# Designing a nanobody against a bacterial STAS domain-containing protein

The target is a bacterial STAS domain-containing protein.

Target sequence: MPKVEVRISGAPEKEKIQSKLAFSAIVKGDVIIQSRLESDATLNDHLVWLWGMLKNERRFLKTLQAEGARISCHCTTSKREIHLLPNAAEMIHLLGIELIIETKSSS

Starting nanobody, numbered sequentially rather than by an antibody scheme: QVQLQESGGGLVQAGGSLRLSCKASGIIVSSFLMTWYRQAPGKERELVALIEISGRASTVDSVKGRFTISRDNVQNTVYLEMNNLKPEDTAVYYCNADRRLSLPDYWGQGTQVTVSS

A model of the two together, with the target as the first chain:
Amino acid sequence: MPKVEVRISGAPEKEKIQSKLAFSAIVKGDVIIQSRLESDATLNDHLVWLWGMLKNERRFLKTLQAEGARISCHCTTSKREIHLLPNAAEMIHLLGIELIIETKSSS
Amino acid sequence: QVQLQESGGGLVQAGGSLRLSCKASGIIVSSFLMTWYRQAPGKERELVALIEISGRASTVDSVKGRFTISRDNVQNTVYLEMNNLKPEDTAVYYCNADRRLSLPDYWGQGTQVTVSS
């Protein structure tokens, strides 16, 4: 089960960002937007969901990046195969953010 | 010209059911990413459910097992079946259609759902 979130690091006015972006929280100095889907959602399901949450905020995200913020989509998974469908890849491209995939060691 | 018209809202007691409809004209719903959003007073608009062009559906975890999105291509309509309604489901529900991801999407005007205890 992947856990997928958008992280905004290095932005100066975090509370203002939190109030503008739905389902966001400040965690350890970053603004975090979690994809909250049913437990068997795939990475691609999460990316489509995050597109729905963020597509109307693209210029705002671009402004934050121009001001020095780092914005990335983080996926944490224990799966051995990671499938990224072309539609989901296009959504990440159009959001203009980096996709980072972290595989967990077995625990 | 594209129009999305939501209907099926109303007042219902907790534990009740409603089915929302989003009737489309000027587009074919099976060619769009169709989404239901909701907005409660004083809160940000939130994504509740979506159905992709492929027919794959997803819902937010807070409505797991209670809400189902579906699509009728003959009627050109998208539905949100809402069961076991709770007061926290009270909101205006909006239908959205998105096909050309680099272009603006389409919105309906919304339908009010009020769940009383």

Every structure here is computed, and every effect on binding comes from a calculated interface score rather than a measurement.

## The CDRs along the target's D45 to K55 stretch

What happens when the binder's CDR2 takes the mutation L50->V?

Prediction: The modelled interaction gets much weaker, and the starting design remains the incumbent, the best so far. L50 rests against the target's V48 and W49, whereas the mutant cannot be placed reliably. Valine is also hydrophobic, but it may be too short to reach this surface.

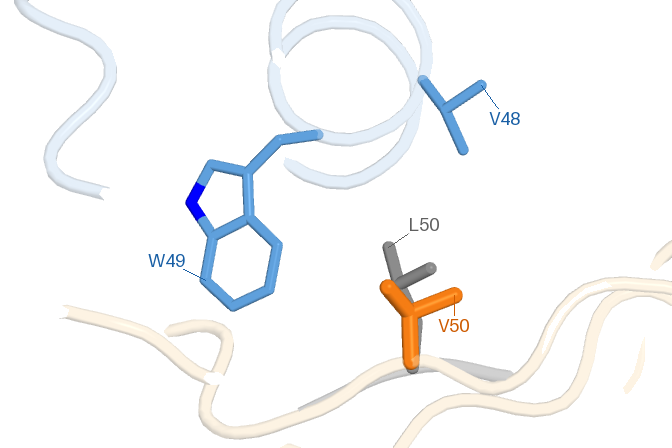
L50->V laid onto the earlier design's pose, with the old side chain in gray, the new one in orange and target V48 and W49 in blue. The close-ups each come from a single predicted structure, whose polar contacts are dashed; some don't hold up in repeat predictions, and the text doesn't count them.

How does a charge reversal in CDR3, D98->R, fare?

Prediction: It is strongly disfavored by the calculation. The binder's D98 hydrogen-bonds to target W51 and forms a salt bridge with target K55. With arginine, no convincing binding arrangement emerges, plausibly because attraction to the lysine turns into repulsion.

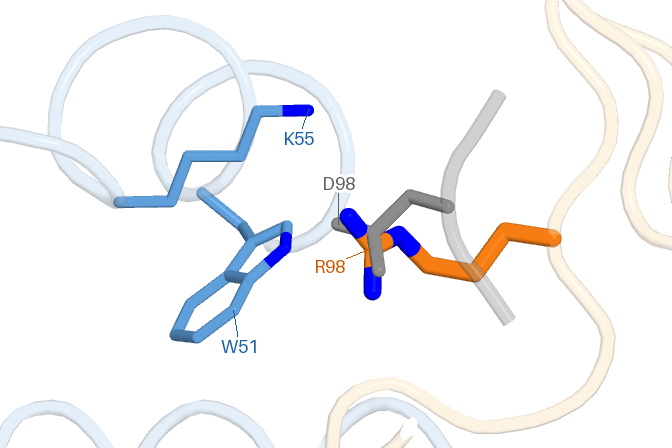
D98->R, shown with target W51 and K55.

What about two conservative mutations, T59->S/D105->E, in CDR2 and CDR3?

Prediction: The pair is expected to hurt badly. In the incumbent, T59 hydrogen-bonds to target E38, and D105 makes a salt bridge with target K55. The mutant keeps both hydroxyl and charge, yet its placement is uncertain. Side-chain shape probably matters, though either mutation could be responsible.

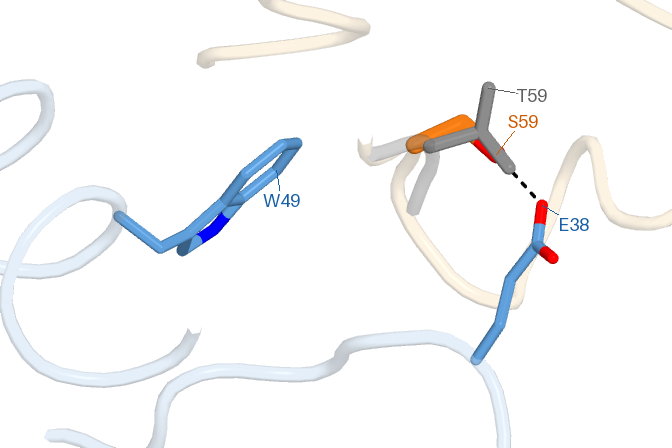
T59->S, shown with target E38 and W49.

How does L33->W/E52->I, in CDR1 and CDR2, compare with the incumbent?

Prediction: It is far inferior by the score. Both original residues lie against target V48, and E52 sits near the like-charged target D45. Removing that acid might relieve repulsion, but the mutant yields no dependable complex. The tryptophan's bulk and the glutamate's loss cannot be separated here.

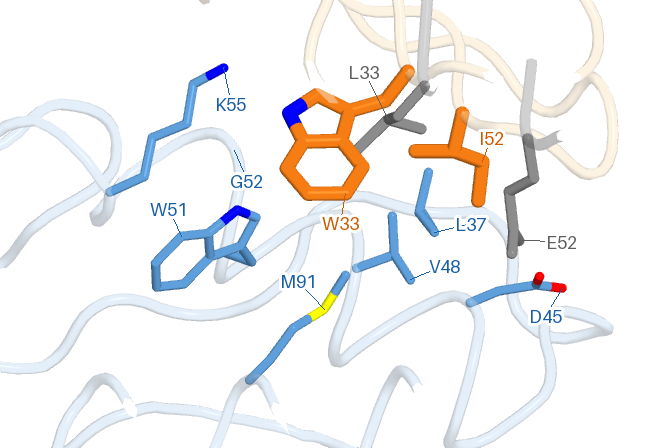
L33->W/E52->I, with target residues including D45, V48, W51 and M91.

What does L33->F do on its own?

Prediction: This mutation is predicted to be severely damaging. Leucine meets target V48, but with phenylalanine the model finds no trustworthy pose. Together with the tryptophan mutant, this suggests that the site has little room for an aromatic ring.

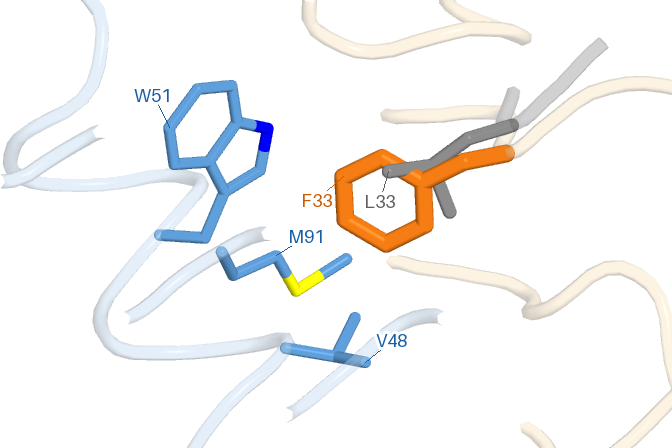
L33->F, shown with target V48, W51 and M91.

And if the same leucine becomes its isomer, in L33->I?

Prediction: The modelled interaction gets stronger, and this mutant becomes the incumbent. I33 only grazes target V48, N87 and M91, so the benefit may come from adjustments around it. The binder's E44 gains contact with target F23, its L50 reaches target L37, and its L47 backbone hydrogen-bonds to target W49. Meanwhile, binder L50 and S58 lose contact with W49, and binder E52 with V48.

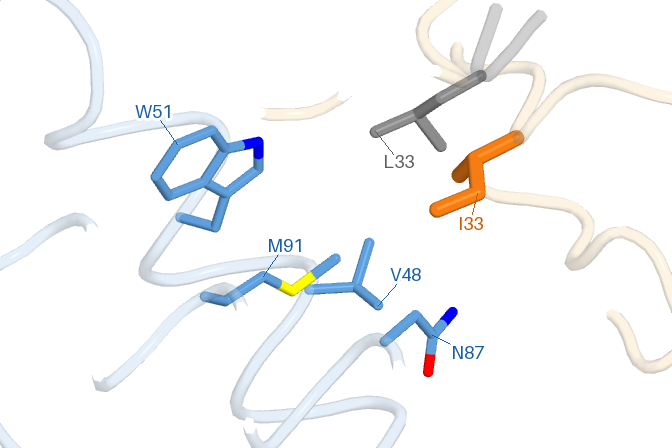
L33->I, shown with target V48, W51, N87 and M91.

With I33 in place, what follows from S102->T/D105->N in CDR3?

Prediction: The calculation disfavors it heavily. Binder S102 merely brushes target L94, while D105 pairs with target K55, and the mutant has no reliable pose. Neutralizing the salt bridge seems the likelier cause, although the double mutation does not isolate it.

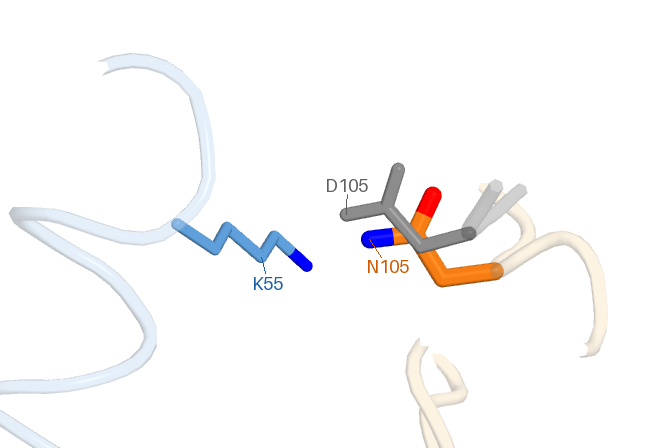
D105->N, shown with target K55.

What is the effect of replacing a CDR2 acid with an aromatic residue, E52->Y?

Prediction: The modelled interaction gets far weaker, so E52 stays. Tyrosine removes the like-charge pairing with target D45, hydrogen-bonds to that residue's backbone and side chain, and lies against both D45 and V48. Elsewhere, binder E44 loses target F23 and binder V60 loses target L37. Perhaps accommodating the ring costs more at the framework than it gains locally.

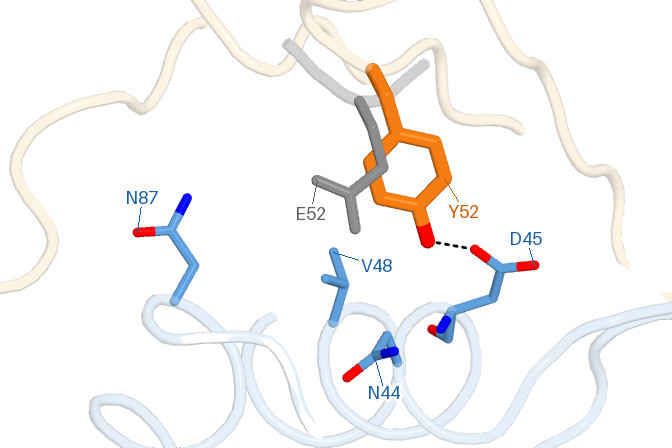
E52->Y, shown with target N44, D45, V48 and N87.

## CDR3 near target W51, and CDR2 near target L37

How does the CDR3 mutant R100->I/L103->M fare?

Prediction: It is superior by the score, and both mutations are carried forward. Neither original residue holds a lasting contact with the target. I100 now nestles against target W51, N87, E90 and M91, a partly hydrophobic patch, while M103 skims target W51 and R58. Binder I33 and E52 also close onto target V48, and L50 regains target W49. Neither mutation can take the credit alone.

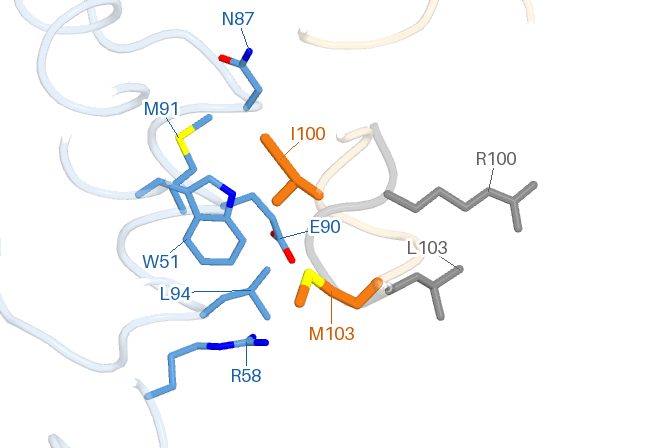
R100->I/L103->M, with target residues including W51, R58, E90 and M91.

What happens with L50->E/R56->M, both in CDR2?

Prediction: This combination is predicted to be highly damaging. Binder L50 sits against target L37, V48 and W49. Binder R56 forms a salt bridge with target D45, touches T42 and hydrogen-bonds to the D40 backbone. The mutant cannot be positioned with confidence. It puts a charge at a hydrophobic site and removes one that faces an acid, and either could be costly.

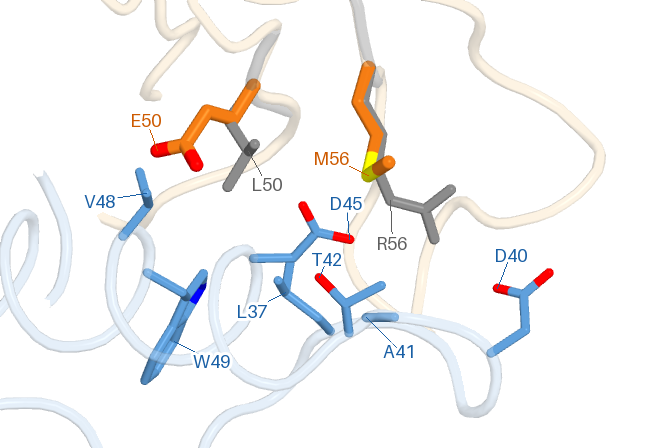
L50->E/R56->M laid onto the earlier design's pose, with target residues including L37, D45, V48 and W49.

What does an acid in CDR3, M103->E, do?

Prediction: It is expected to hurt, and M103 is kept. Methionine lightly touches target W51 and R58. Glutamate might be imagined pairing with that arginine, but it forms no persistent contact, and binder R56 loses its close fit against target D45. These small changes only partly explain the result.

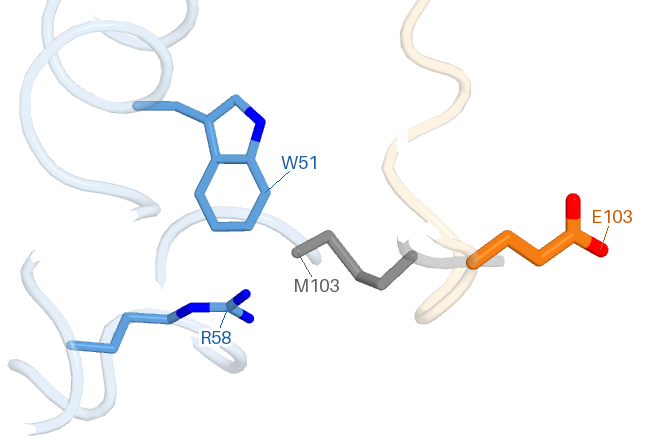
M103->E, shown with target W51 and R58.

What comes of removing a hydroxyl from the binder's CDR2 with S58->A?

Prediction: The mutation is predicted to be advantageous and joins the incumbent. Serine hydrogen-bonds to target E38 and touches target D45. Alanine gives up the hydrogen bond, keeps D45 and adds contact with target L37. A small nonpolar group apparently suits the space beside that leucine better than a hydroxyl.

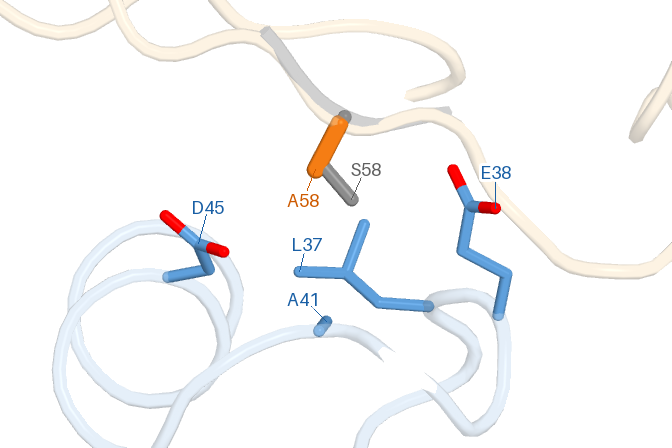
S58->A, shown with target L37, E38, A41 and D45.

How does a polar residue in CDR3, I100->N, compare?

Prediction: It is predicted to be tolerated, with essentially no change, and the incumbent keeps I100. Isoleucine's contacts with target W51 and M91 disappear, as does binder E52's with target V48. However, the neighboring binder L101 takes up both W51 and M91, which may compensate.

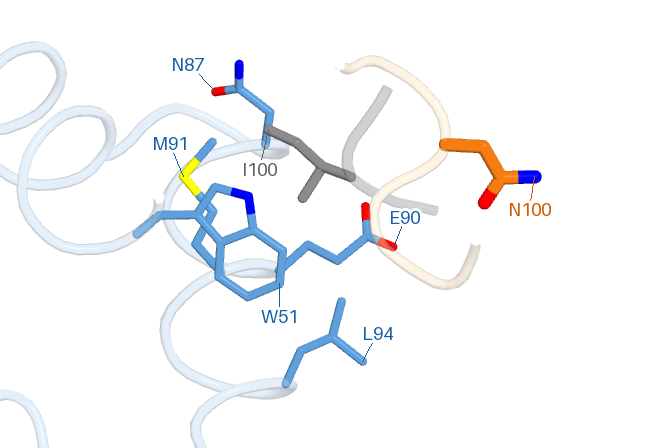
I100->N, with target residues including W51, E90 and M91.

## CDR2 around target D45, and the edge of CDR3

What if a CDR2 acid is shortened, as in E52->D?

Prediction: The mutant is far inferior by the score. In this incumbent, E52 hydrogen-bonds to the backbone of target D45 and leans on target V48. Aspartate loses both interactions but remains near D45's negative charge, and binder L50 loses target W49. The shorter acid seems to keep the repulsion without the benefits.

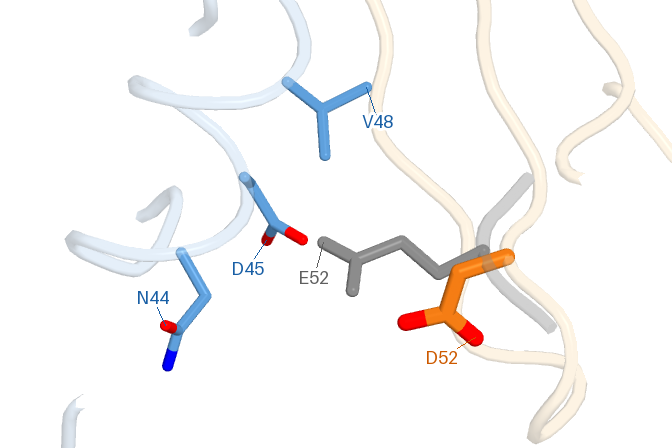
E52->D, shown with target N44, D45 and V48.

How does L50->N, which puts an amide of similar size into CDR2, fare?

Prediction: It is expected to hurt greatly. Leucine fits against target L37, V48 and W49, whereas asparagine scarcely reaches V48. Hydrogen bonds from binder L47, E52 and T59 also vanish, although binder D61 gains contact with target E38. As with the other replacements here, the likely lesson is that both reach and hydrophobicity matter.

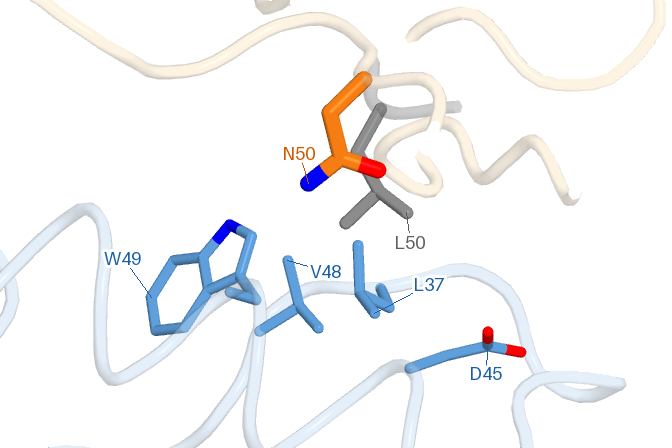
L50->N, shown with target L37, D45, V48 and W49.

What does a large, positive side chain in CDR3, S102->R, do?

Prediction: The modelled interaction is about as strong as before, and S102 is retained. Serine has only a glancing contact with target L94, and arginine finds no stable partner. The position appears peripheral enough to accommodate the extra bulk.

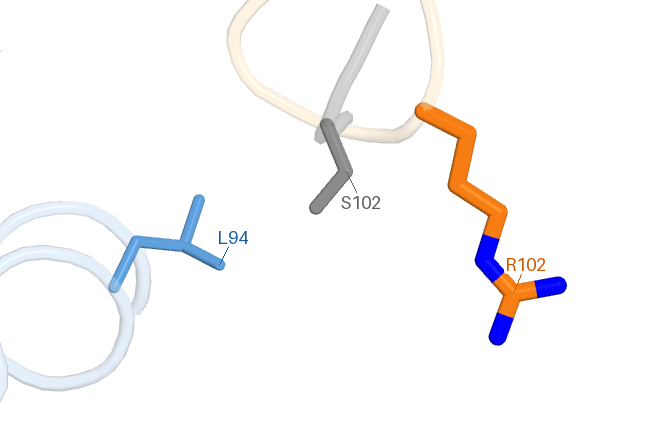
S102->R, shown with target L94.

What results from exchanging a CDR2 charge for a ring, R56->F?

Prediction: The calculation strongly disfavors it, so R56 stays. Phenylalanine lies against target L37, A41 and D45, but the salt bridge to D45 is gone and the binder shifts. Binder A58 gains target W49, while framework E44 and E46 leave target F23. E44 also leaves target A22, pairing with target K20 but approaching the like-charged target E57. The arginine may therefore help set the binder's orientation.

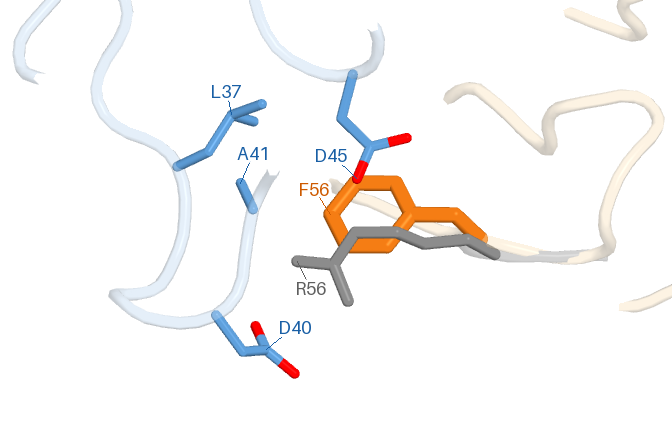
R56->F with the old binder laid onto the new pose, shown with target L37, D40, A41 and D45.

## The whole interface

The best design overall carries L33->I/S58->A/R100->I/L103->M. It is far superior to the starting nanobody by the score, and its interface is predicted with confidence.

Final sequence: QVQLQESGGGLVQAGGSLRLSCKASGIIVSSFIMTWYRQAPGKERELVALIEISGRAATVDSVKGRFTISRDNVQNTVYLEMNNLKPEDTAVYYCNADRILSMPDYWGQGTQVTVSS

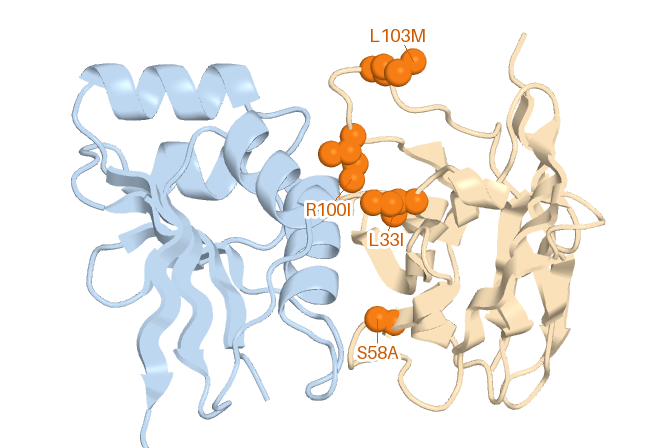
The final complex, with the target in pale blue, the binder in pale orange and the side chains that differ from the start as orange spheres.

The predictions favor a closely fitted aliphatic center on the binder: leucine at 50 against target L37, V48 and W49, isoleucine at 33 beside V48, and alanine at 58 beside L37. In CDR3, I100 and M103 are favored as a pair, though position 100 tolerates asparagine and position 102 tolerates arginine.

Around this center, they favor specific polar partners: binder R56 for target D45, E52 for the D45 backbone, T59 for target E38, and the aspartates at 98 and 105 for target K55. The framework also takes part in the model, although it is not mutated here. Binder E44 and E46 meet target F23, L47 and V60 meet target W49, and Y37 and D61 hydrogen-bond to the target's backbone.

The calculations argue against aromatic rings at binder positions 33, 52 and 56, a shorter or polar residue at 50, a shorter acid at 52, a positive charge at 98 and an acid at 103. Changing D105 also looks risky, though that evidence comes only from double mutants.